The target is an imelysin-like domain-containing protein from Gammaproteobacteria.

Target sequence: MKKIVISLFSILILTTNTSFADKEIQPYSKDTCQEIYNAIGTFLVLADINWKEKNEEKALFYSSASANYATIYETVCKD

Starting nanobody, numbered sequentially along the chain: QVQLVESGGGLVQPGGSLRLSCAASGFNFNGNPMYWVRQPPGKGLEWVSGIIYRLRLNIYADSVEGRFTIIRDNDKKMVYLQMTSLKTEDTAVYYCAKGVPRRDETADGYEGQGTQVTVSS

Backbone model:
């Protein structure tokens, strides 16, 4: 079983080798996971606001952030 | 019970500064993003700024970026909005909120009473 240390600041580290140290993914704390979950929704709302204001650059940025943090949440908070 | 108490509003001249405060209780403050919305007279709610502490993100609406600073003190369970270079367009009731911003909420759906900021000559 592979352990991948995933954090907001460690995403770049995960790109170097998927077969690094064979360690389990460690869950984040309850507070961190609650904040990530709420951030998913926050970014989605900000994306919608910027789409309506025709600020496409920020709208795309926030849409991508929401999707990325949803993926992170499922990886390190699910269970 | 969730409580959010806004304060620090007032009457100020254009170009002036104010610092709004939000005292929070009754929920897991450390696990929640915090944000400010405002309602200008005769207009709908406008999201102003948010802070996602654990992600190290301070986020601002374009209309206030560079003039407003959101600040969070987890030990005191306080959120602040430092406002500088105030414009008449910043006149509004300001509300503090937790979690995910609401998209279709009226001001009546916010926990606190809000704090009035009036920018006028």
């Amino acid at each position: 079983m592979k352990k991948i240390v995933i954090s907001l600041f460690s995403i770049l580290i995960l790109t170097t080798n998927t077969s690094f140290a064979d360690k389990e993914i460690q869950p984040y704390s309850k507070d961190t996971c609650q904040e990530i979950y709420n951030a998913i929704g926050t970014f989605l709302v900000l994306a919608d606001i910027n789409w309506k204001e025709k600020n496409e650059e920020k709208a795309l940025f926030y849409s991508s952030a929401s999707a990325n943090y949803a993926t992170i949440y499922e990886t390190v908070c699910k269970d | 019970q969730v409580q959010l108490v806004e304060s620090g509003g007032g009457l100020v001249q254009p170009g002036g500064s104010l610092r709004l405060s939000c005292a929070a209780s009754g929920f897991n403050f450390n696990g929640n993003p915090m944000y400010w919305v405002r309602q200008p007279p005769g207009k709908g709610l406008e999201w102003v700024s948010g802070i996602i502490y654990r992600l190290r993100l301070n986020i601002y609406a374009d209309s206030v970026e560079g003039r407003f600073t959101i600040i969070r003190d987890n030990d005191k369970k306080m959120v602040y909005l430092q406002m500088t270079s105030l414009k008449t367009e910043d006149t509004a009731v300001y509300y503090c909120a937790k979690g995910v911003p609401r998209r279709d909420e009226t001001a009546d759906g916010y926990e606190g009473q809000g704090t009035q900021v009036t920018v006028s000559s």

All structures and binding changes here are computed rather than measured, reflecting how a structure prediction model rates each variant's interface.

The first step is p.Arg54Gly, in CDR2. The arginine lies against the target's Asp31, Thr32 and Glu35, with a salt bridge to Asp31 and a hydrogen bond to Thr32. Predicted binding is essentially unchanged, and the starting design remains the incumbent. Glycine keeps only the backbone hydrogen bond to Glu35, so the side chain seems dispensable, though new contacts elsewhere may compensate.

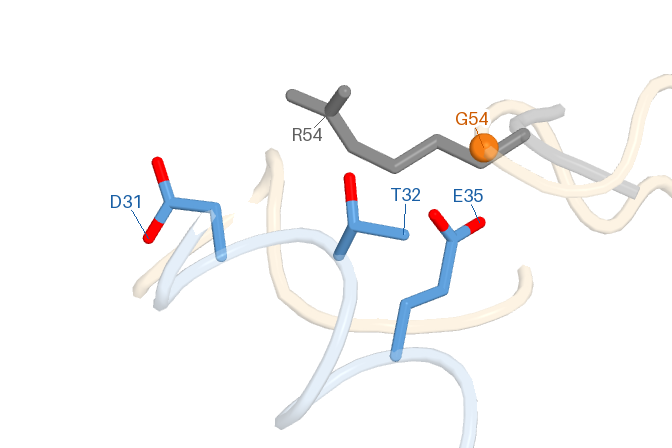
Close-up of p.Arg54Gly, with the old side chain gray, the new residue orange and target Asp31, Thr32 and Glu35 blue. Dashes in these pictures mark polar contacts in a single prediction; some don't hold up in repeat predictions, and the text doesn't count them.

Next, p.Leu55Val/p.Leu57Asp replaces two CDR2 leucines that rest on the target's Tyr69 and Phe43, respectively. The variant comes out far behind in the prediction and cannot be placed reliably on the target. Shortening one leucine and charging the other probably spoils a hydrophobic patch, but their effects cannot be separated.

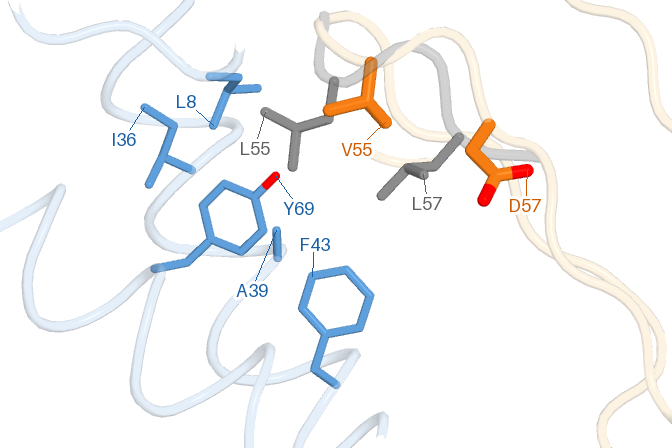
The p.Leu55Val/p.Leu57Asp variant laid onto the incumbent's pose, near target Ile36, Phe43 and Tyr69.

With p.Arg54Phe, an aromatic ring replaces the arginine that pairs with target Asp31. The prediction stays about level, and the incumbent stands. The phenylalanine trades the salt bridge for packing against target Tyr28, Thr32 and Ile36, while the backbone bond to Glu35 persists. That main-chain contact may be what matters here.

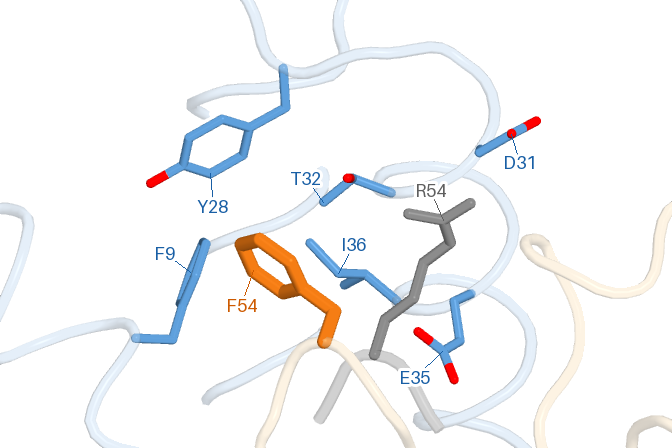
Position 54 in p.Arg54Phe, among target Tyr28, Asp31, Thr32, Glu35 and Ile36.

In CDR3, p.Arg103Leu changes a residue that leans on target Val45. This is predicted to boost binding, and the variant becomes the incumbent. Leucine keeps Val45 and also reaches target Ile49, one helical turn along. Those aliphatic side chains plausibly prefer a compact hydrophobic partner to a long, charged one.

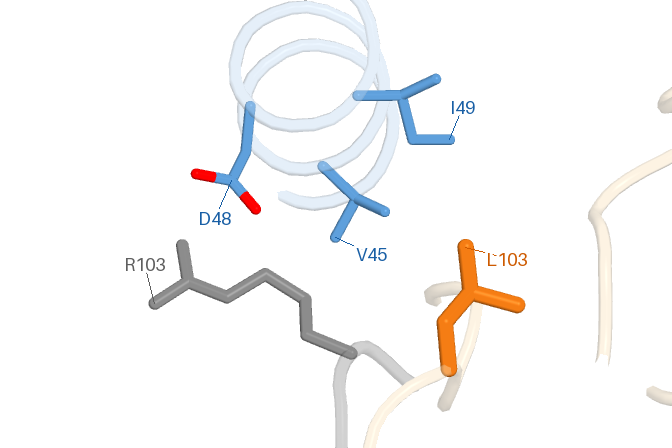
The p.Arg103Leu substitution beside target Val45, Asp48 and Ile49.

The next step, p.Asn28Tyr, is in CDR1, where the asparagine hydrogen-bonds to target Asp31 and Gln34. Predicted binding is weaker, so asparagine stays. Tyrosine bonds to Asp31 and lies against it but gives up Gln34. Target Glu35 also loses its backbone bond with binder Gly31 and its salt bridge with binder Arg72, suggesting that the ring nudges its surroundings.

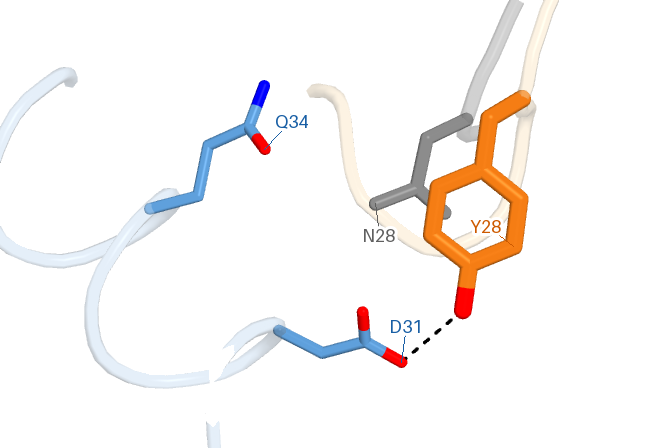
View of p.Asn28Tyr with target Asp31 and Gln34.

Back in CDR2, p.Ile52Phe enlarges a side chain seated on target Glu35 and Ala39. It comes out ahead in the prediction and is carried forward with Leu103. The ring extends to target Asn38 and Thr42, and binder Tyr35 now packs against and hydrogen-bonds to Thr42. Some polar contacts are lost, but fuller coverage of the helix around the small Ala39 apparently outweighs them.

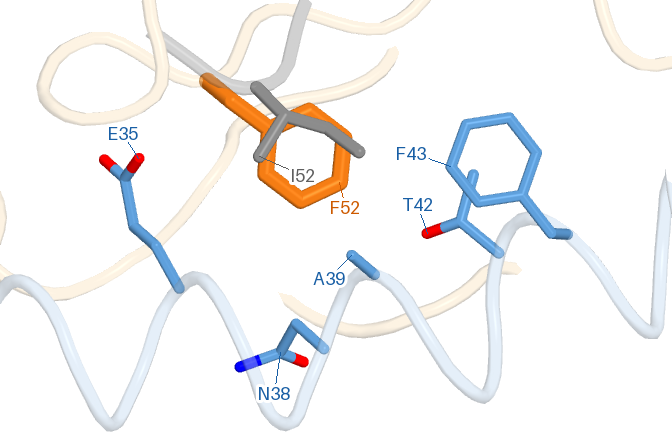
The p.Ile52Phe substitution facing target Glu35, Asn38, Ala39, Thr42 and Phe43.

Then p.Phe52Asp puts a carboxylate in place of the ring spanning target Glu35, Asn38, Ala39 and Thr42. Predicted binding is far weaker, and Phe52 is retained. No dependable docking emerges. Aspartate would both remove the packing surface and bring a negative charge close to Glu35, a likely double penalty.

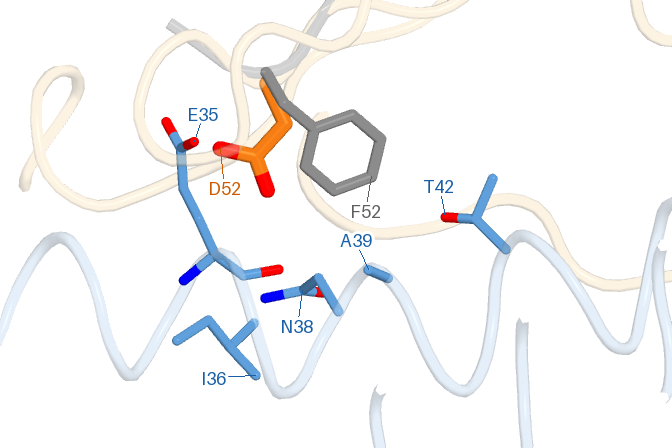
The p.Phe52Asp variant laid onto the incumbent's pose, by target Glu35, Asn38, Ala39 and Thr42.

The substitution p.Val100Leu lengthens a CDR3 residue that sits over target Asn38 and Gly41. It is predicted to diminish binding and is dropped. Leucine touches the same residues, and binder Pro101 even gains contact with target Thr42, so the contacts do not explain the loss.

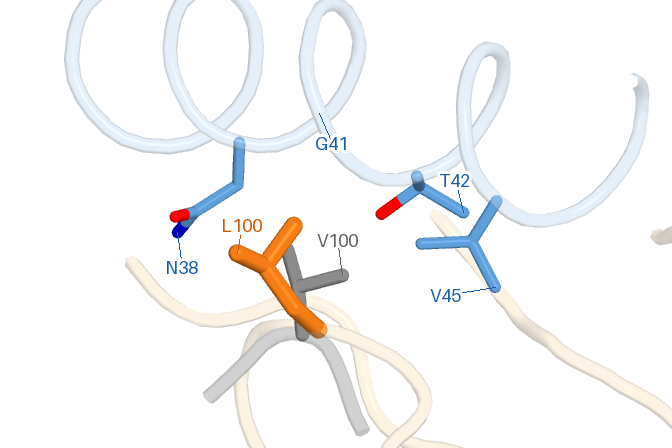
Close-up of p.Val100Leu against target Asn38, Gly41, Thr42 and Val45.

In the incumbent, CDR2's Leu55 nestles among target Glu35, Ile36 and Tyr69, with a backbone hydrogen bond to Glu35. With p.Leu55Tyr, the design falls far behind in the prediction, and leucine stays. Tyrosine has the same neighbours but loses the backbone bond, and contacts rearrange in CDR1. The larger ring may keep the loop from seating closely.

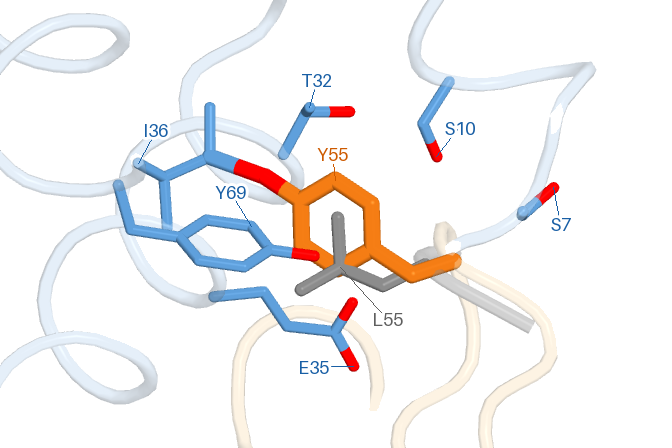
View of p.Leu55Tyr near target Glu35, Ile36 and Tyr69, with the old binder laid onto the new pose.

The pair p.Gly31Pro/p.Arg54Ser alters a CDR1 glycine that only grazes target Asp31, Gln34 and Glu35, along with the arginine bridging to Asp31. Predicted binding hardly moves, and neither is adopted. Proline rests on Asp31 and Gln34, while serine bonds to Glu35 through both side chain and backbone. Binder Asn28 and Asn32 lose their hydrogen bonds to the target, so gains and losses may cancel.

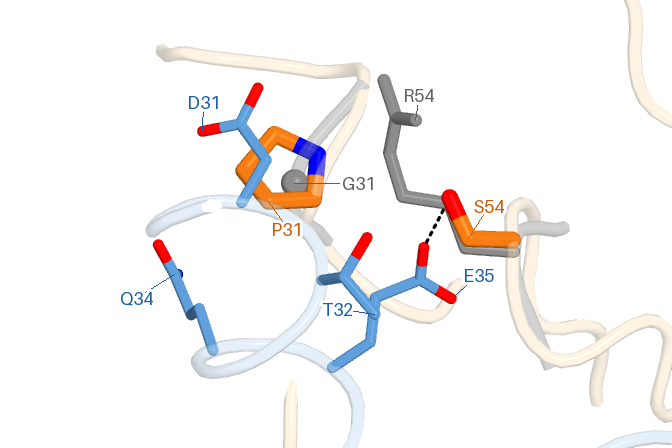
The p.Gly31Pro/p.Arg54Ser pair by target Asp31, Thr32, Gln34 and Glu35, with the old binder laid onto the new pose.

With p.Phe52Ser, a small, neutral, polar residue replaces the ring covering target Glu35, Asn38, Ala39 and Thr42. The prediction puts it far behind the incumbent. Serine only brushes Glu35, and the nanobody shifts on the target. Since no charge is introduced, losing hydrophobic bulk appears sufficient to unsettle the interface.

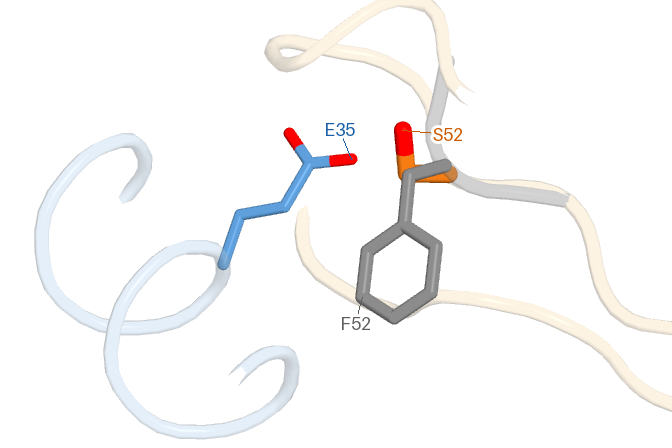
The p.Phe52Ser substitution and target Glu35, with the old binder laid onto the new pose.

Now p.Asn28Tyr returns on the Phe52 background, where the asparagine bonds only to target Asp31. Predicted binding is about the same, and the incumbent is kept. Tyrosine again bonds to and lies against Asp31. It may cost less this time because the contacts it previously disrupted are already absent.

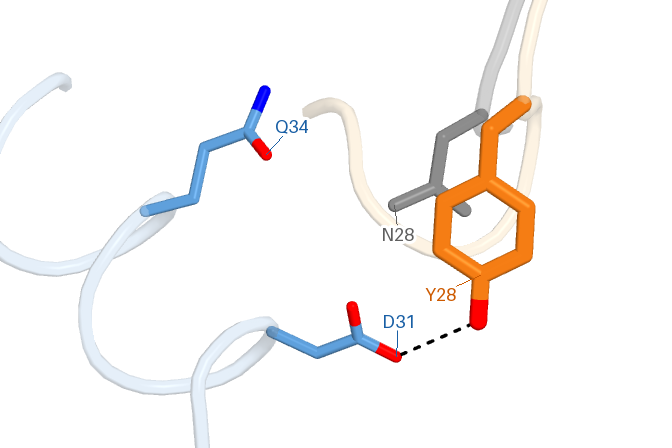
Position 28 in p.Asn28Tyr, next to target Asp31 and Gln34.

Nearby, p.Gly31His adds a side chain where glycine skims target Asp31, Gln34 and Glu35. This comes out behind in the prediction and is set aside. Histidine contacts and hydrogen-bonds to Asp31, but binder Asn28 loses its own bond to that aspartate, and binder Asn32 releases target Gln34. The proline-containing pair lost those bonds without a net penalty, so they are at most a partial explanation.

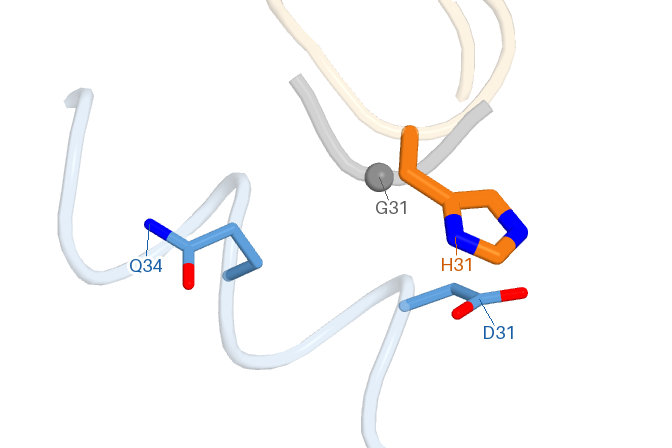
Close-up of p.Gly31His with target Asp31 and Gln34.

The step p.Asn30Thr/p.Phe52Glu changes a CDR1 asparagine at the fringe of target Asp31 and Glu35, together with the ring lying across Glu35, Asn38, Ala39 and Thr42. It is predicted to diminish binding sharply and is discarded. The model finds no convincing arrangement for the complex. Given the aspartate and serine results at position 52, glutamate is the likelier cause, although threonine is not tested alone.

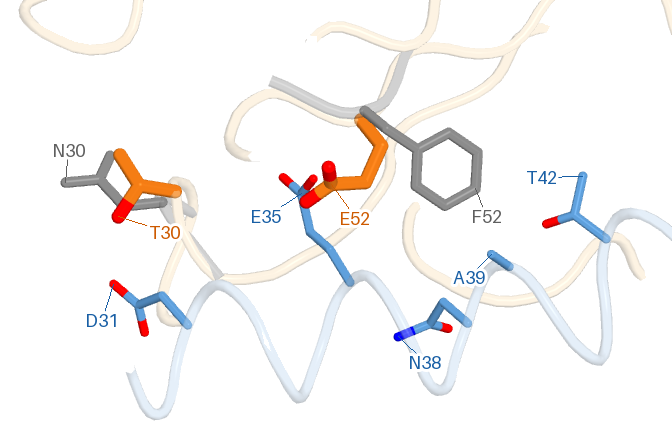
The p.Asn30Thr/p.Phe52Glu variant laid onto the incumbent's pose, near target Asp31, Glu35, Asn38, Ala39 and Thr42.

Two conservative substitutions come together in p.Asn32Gln/p.Arg54Lys. In CDR1, Asn32 hydrogen-bonds to target Gln34, while Arg54 lies along target Asp31, Thr32 and Glu35 and pairs with the aspartate. Predicted binding is stronger, and both join the incumbent. Glutamine makes only glancing contact, and lysine keeps Thr32 and the backbone bond to Glu35. Binder Tyr35 leaves target Thr42, but in CDR3 Pro101 settles onto target Thr42 and Val45, and Leu103 onto Val45. The benefit may come from that reseating, and neither substitution can be credited alone.

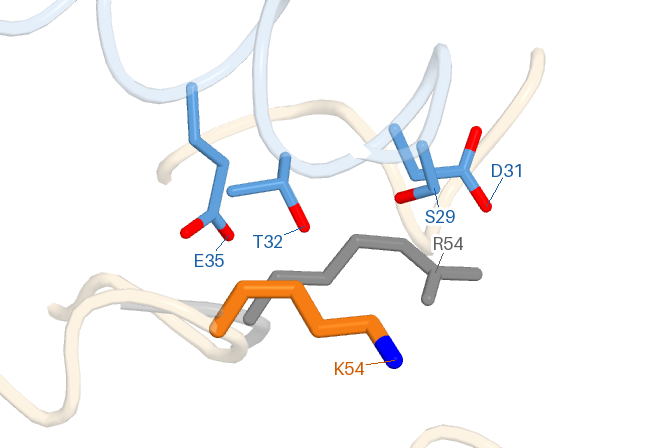
The p.Arg54Lys substitution beside target Ser29, Asp31, Thr32 and Glu35.

In p.Phe52Val/p.Gly99Asp, the ring on target Glu35, Ala39 and Thr42 becomes valine, and a CDR3 glycine just within reach of target Asn38 and Thr42 becomes aspartate. The pair lands far behind in the prediction and is not kept. It yields no trustworthy binding geometry. Valine is hydrophobic but may be too short to cover the helix, and the added charge could contribute.

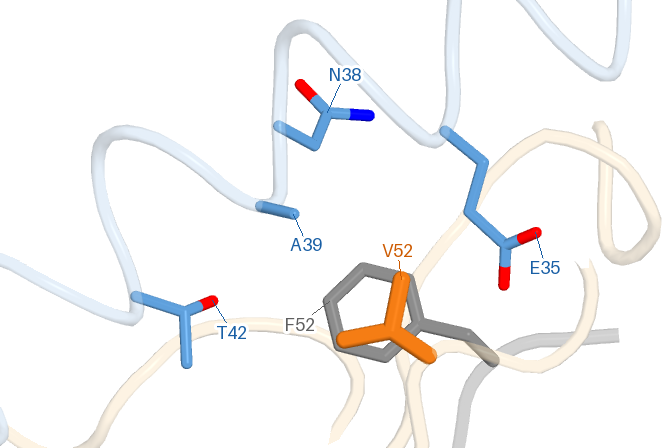
View of p.Phe52Val with target Glu35, Asn38, Ala39 and Thr42.

On its own, p.Gly99Asp changes that same glycine near target Asn38 and Thr42. Predicted binding is weaker, so the incumbent stands. Aspartate finds no stable partner on the target, while binder Val100 loses Asn38 and Pro101 loses Thr42 and Val45, as though CDR3 were pushed off the helix. The drop is smaller than for the pair, suggesting that Val52 added to that loss.

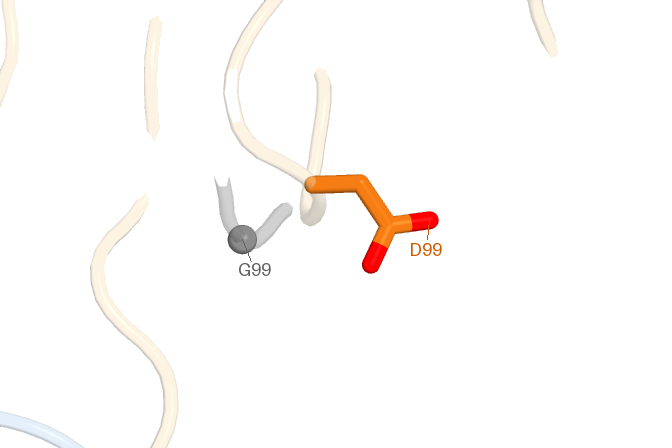
The p.Gly99Asp substitution, with the old binder laid onto the new pose and no target residue close enough to draw.

The best design overall carries p.Asn32Gln/p.Ile52Phe/p.Arg54Lys/p.Arg103Leu. It comes out far ahead of the starting nanobody in the prediction, with a confidently modelled interface.

Final sequence: QVQLVESGGGLVQPGGSLRLSCAASGFNFNGQPMYWVRQPPGKGLEWVSGIFYKLRLNIYADSVEGRFTIIRDNDKKMVYLQMTSLKTEDTAVYYCAKGVPRLDETADGYEGQGTQVTVSS

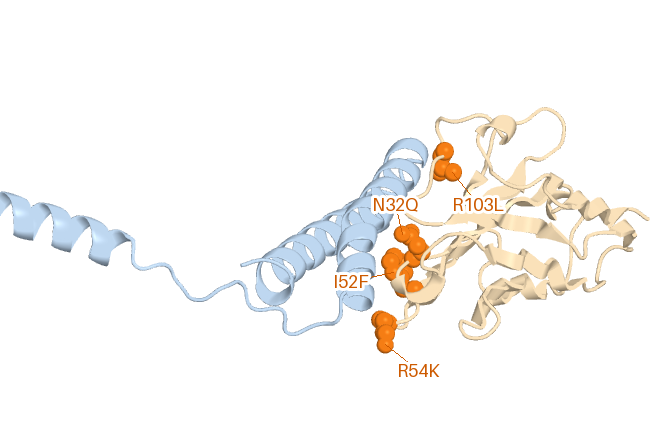
The whole final complex, with the target pale blue, the binder pale orange and side chains that differ from the start as orange spheres.

For this target, the predictions favor well-fitted hydrophobic coverage of the helical face running from Glu35 to Ile49. Binder position 52 does best with phenylalanine over target Ala39 and Thr42, and every variant with a small or acidic residue there falls far behind. Leucine is preferred to arginine at 103, opposite target Val45 and Ile49. Binder Leu55 and Leu57 cover target Ile36, Tyr69 and Phe43, while the untested Trp47 and Ile59 extend the patch to target Leu46. Extra bulk is not a general remedy, since leucine is favored over tyrosine at 55, and valine over leucine at 100.

At the polar end of the site, the predictions favor keeping the backbone hydrogen bonds from binder residues 53 to 55 to target Glu35. The side chain at 54 is permissive, and its salt bridge to target Asp31 appears unnecessary. Larger residues at binder positions 28 and 31 bring no predicted gain and sometimes a loss. Aspartate at 99 is also best avoided, as glycine there seems to let Val100 and Pro101 lie against the helix.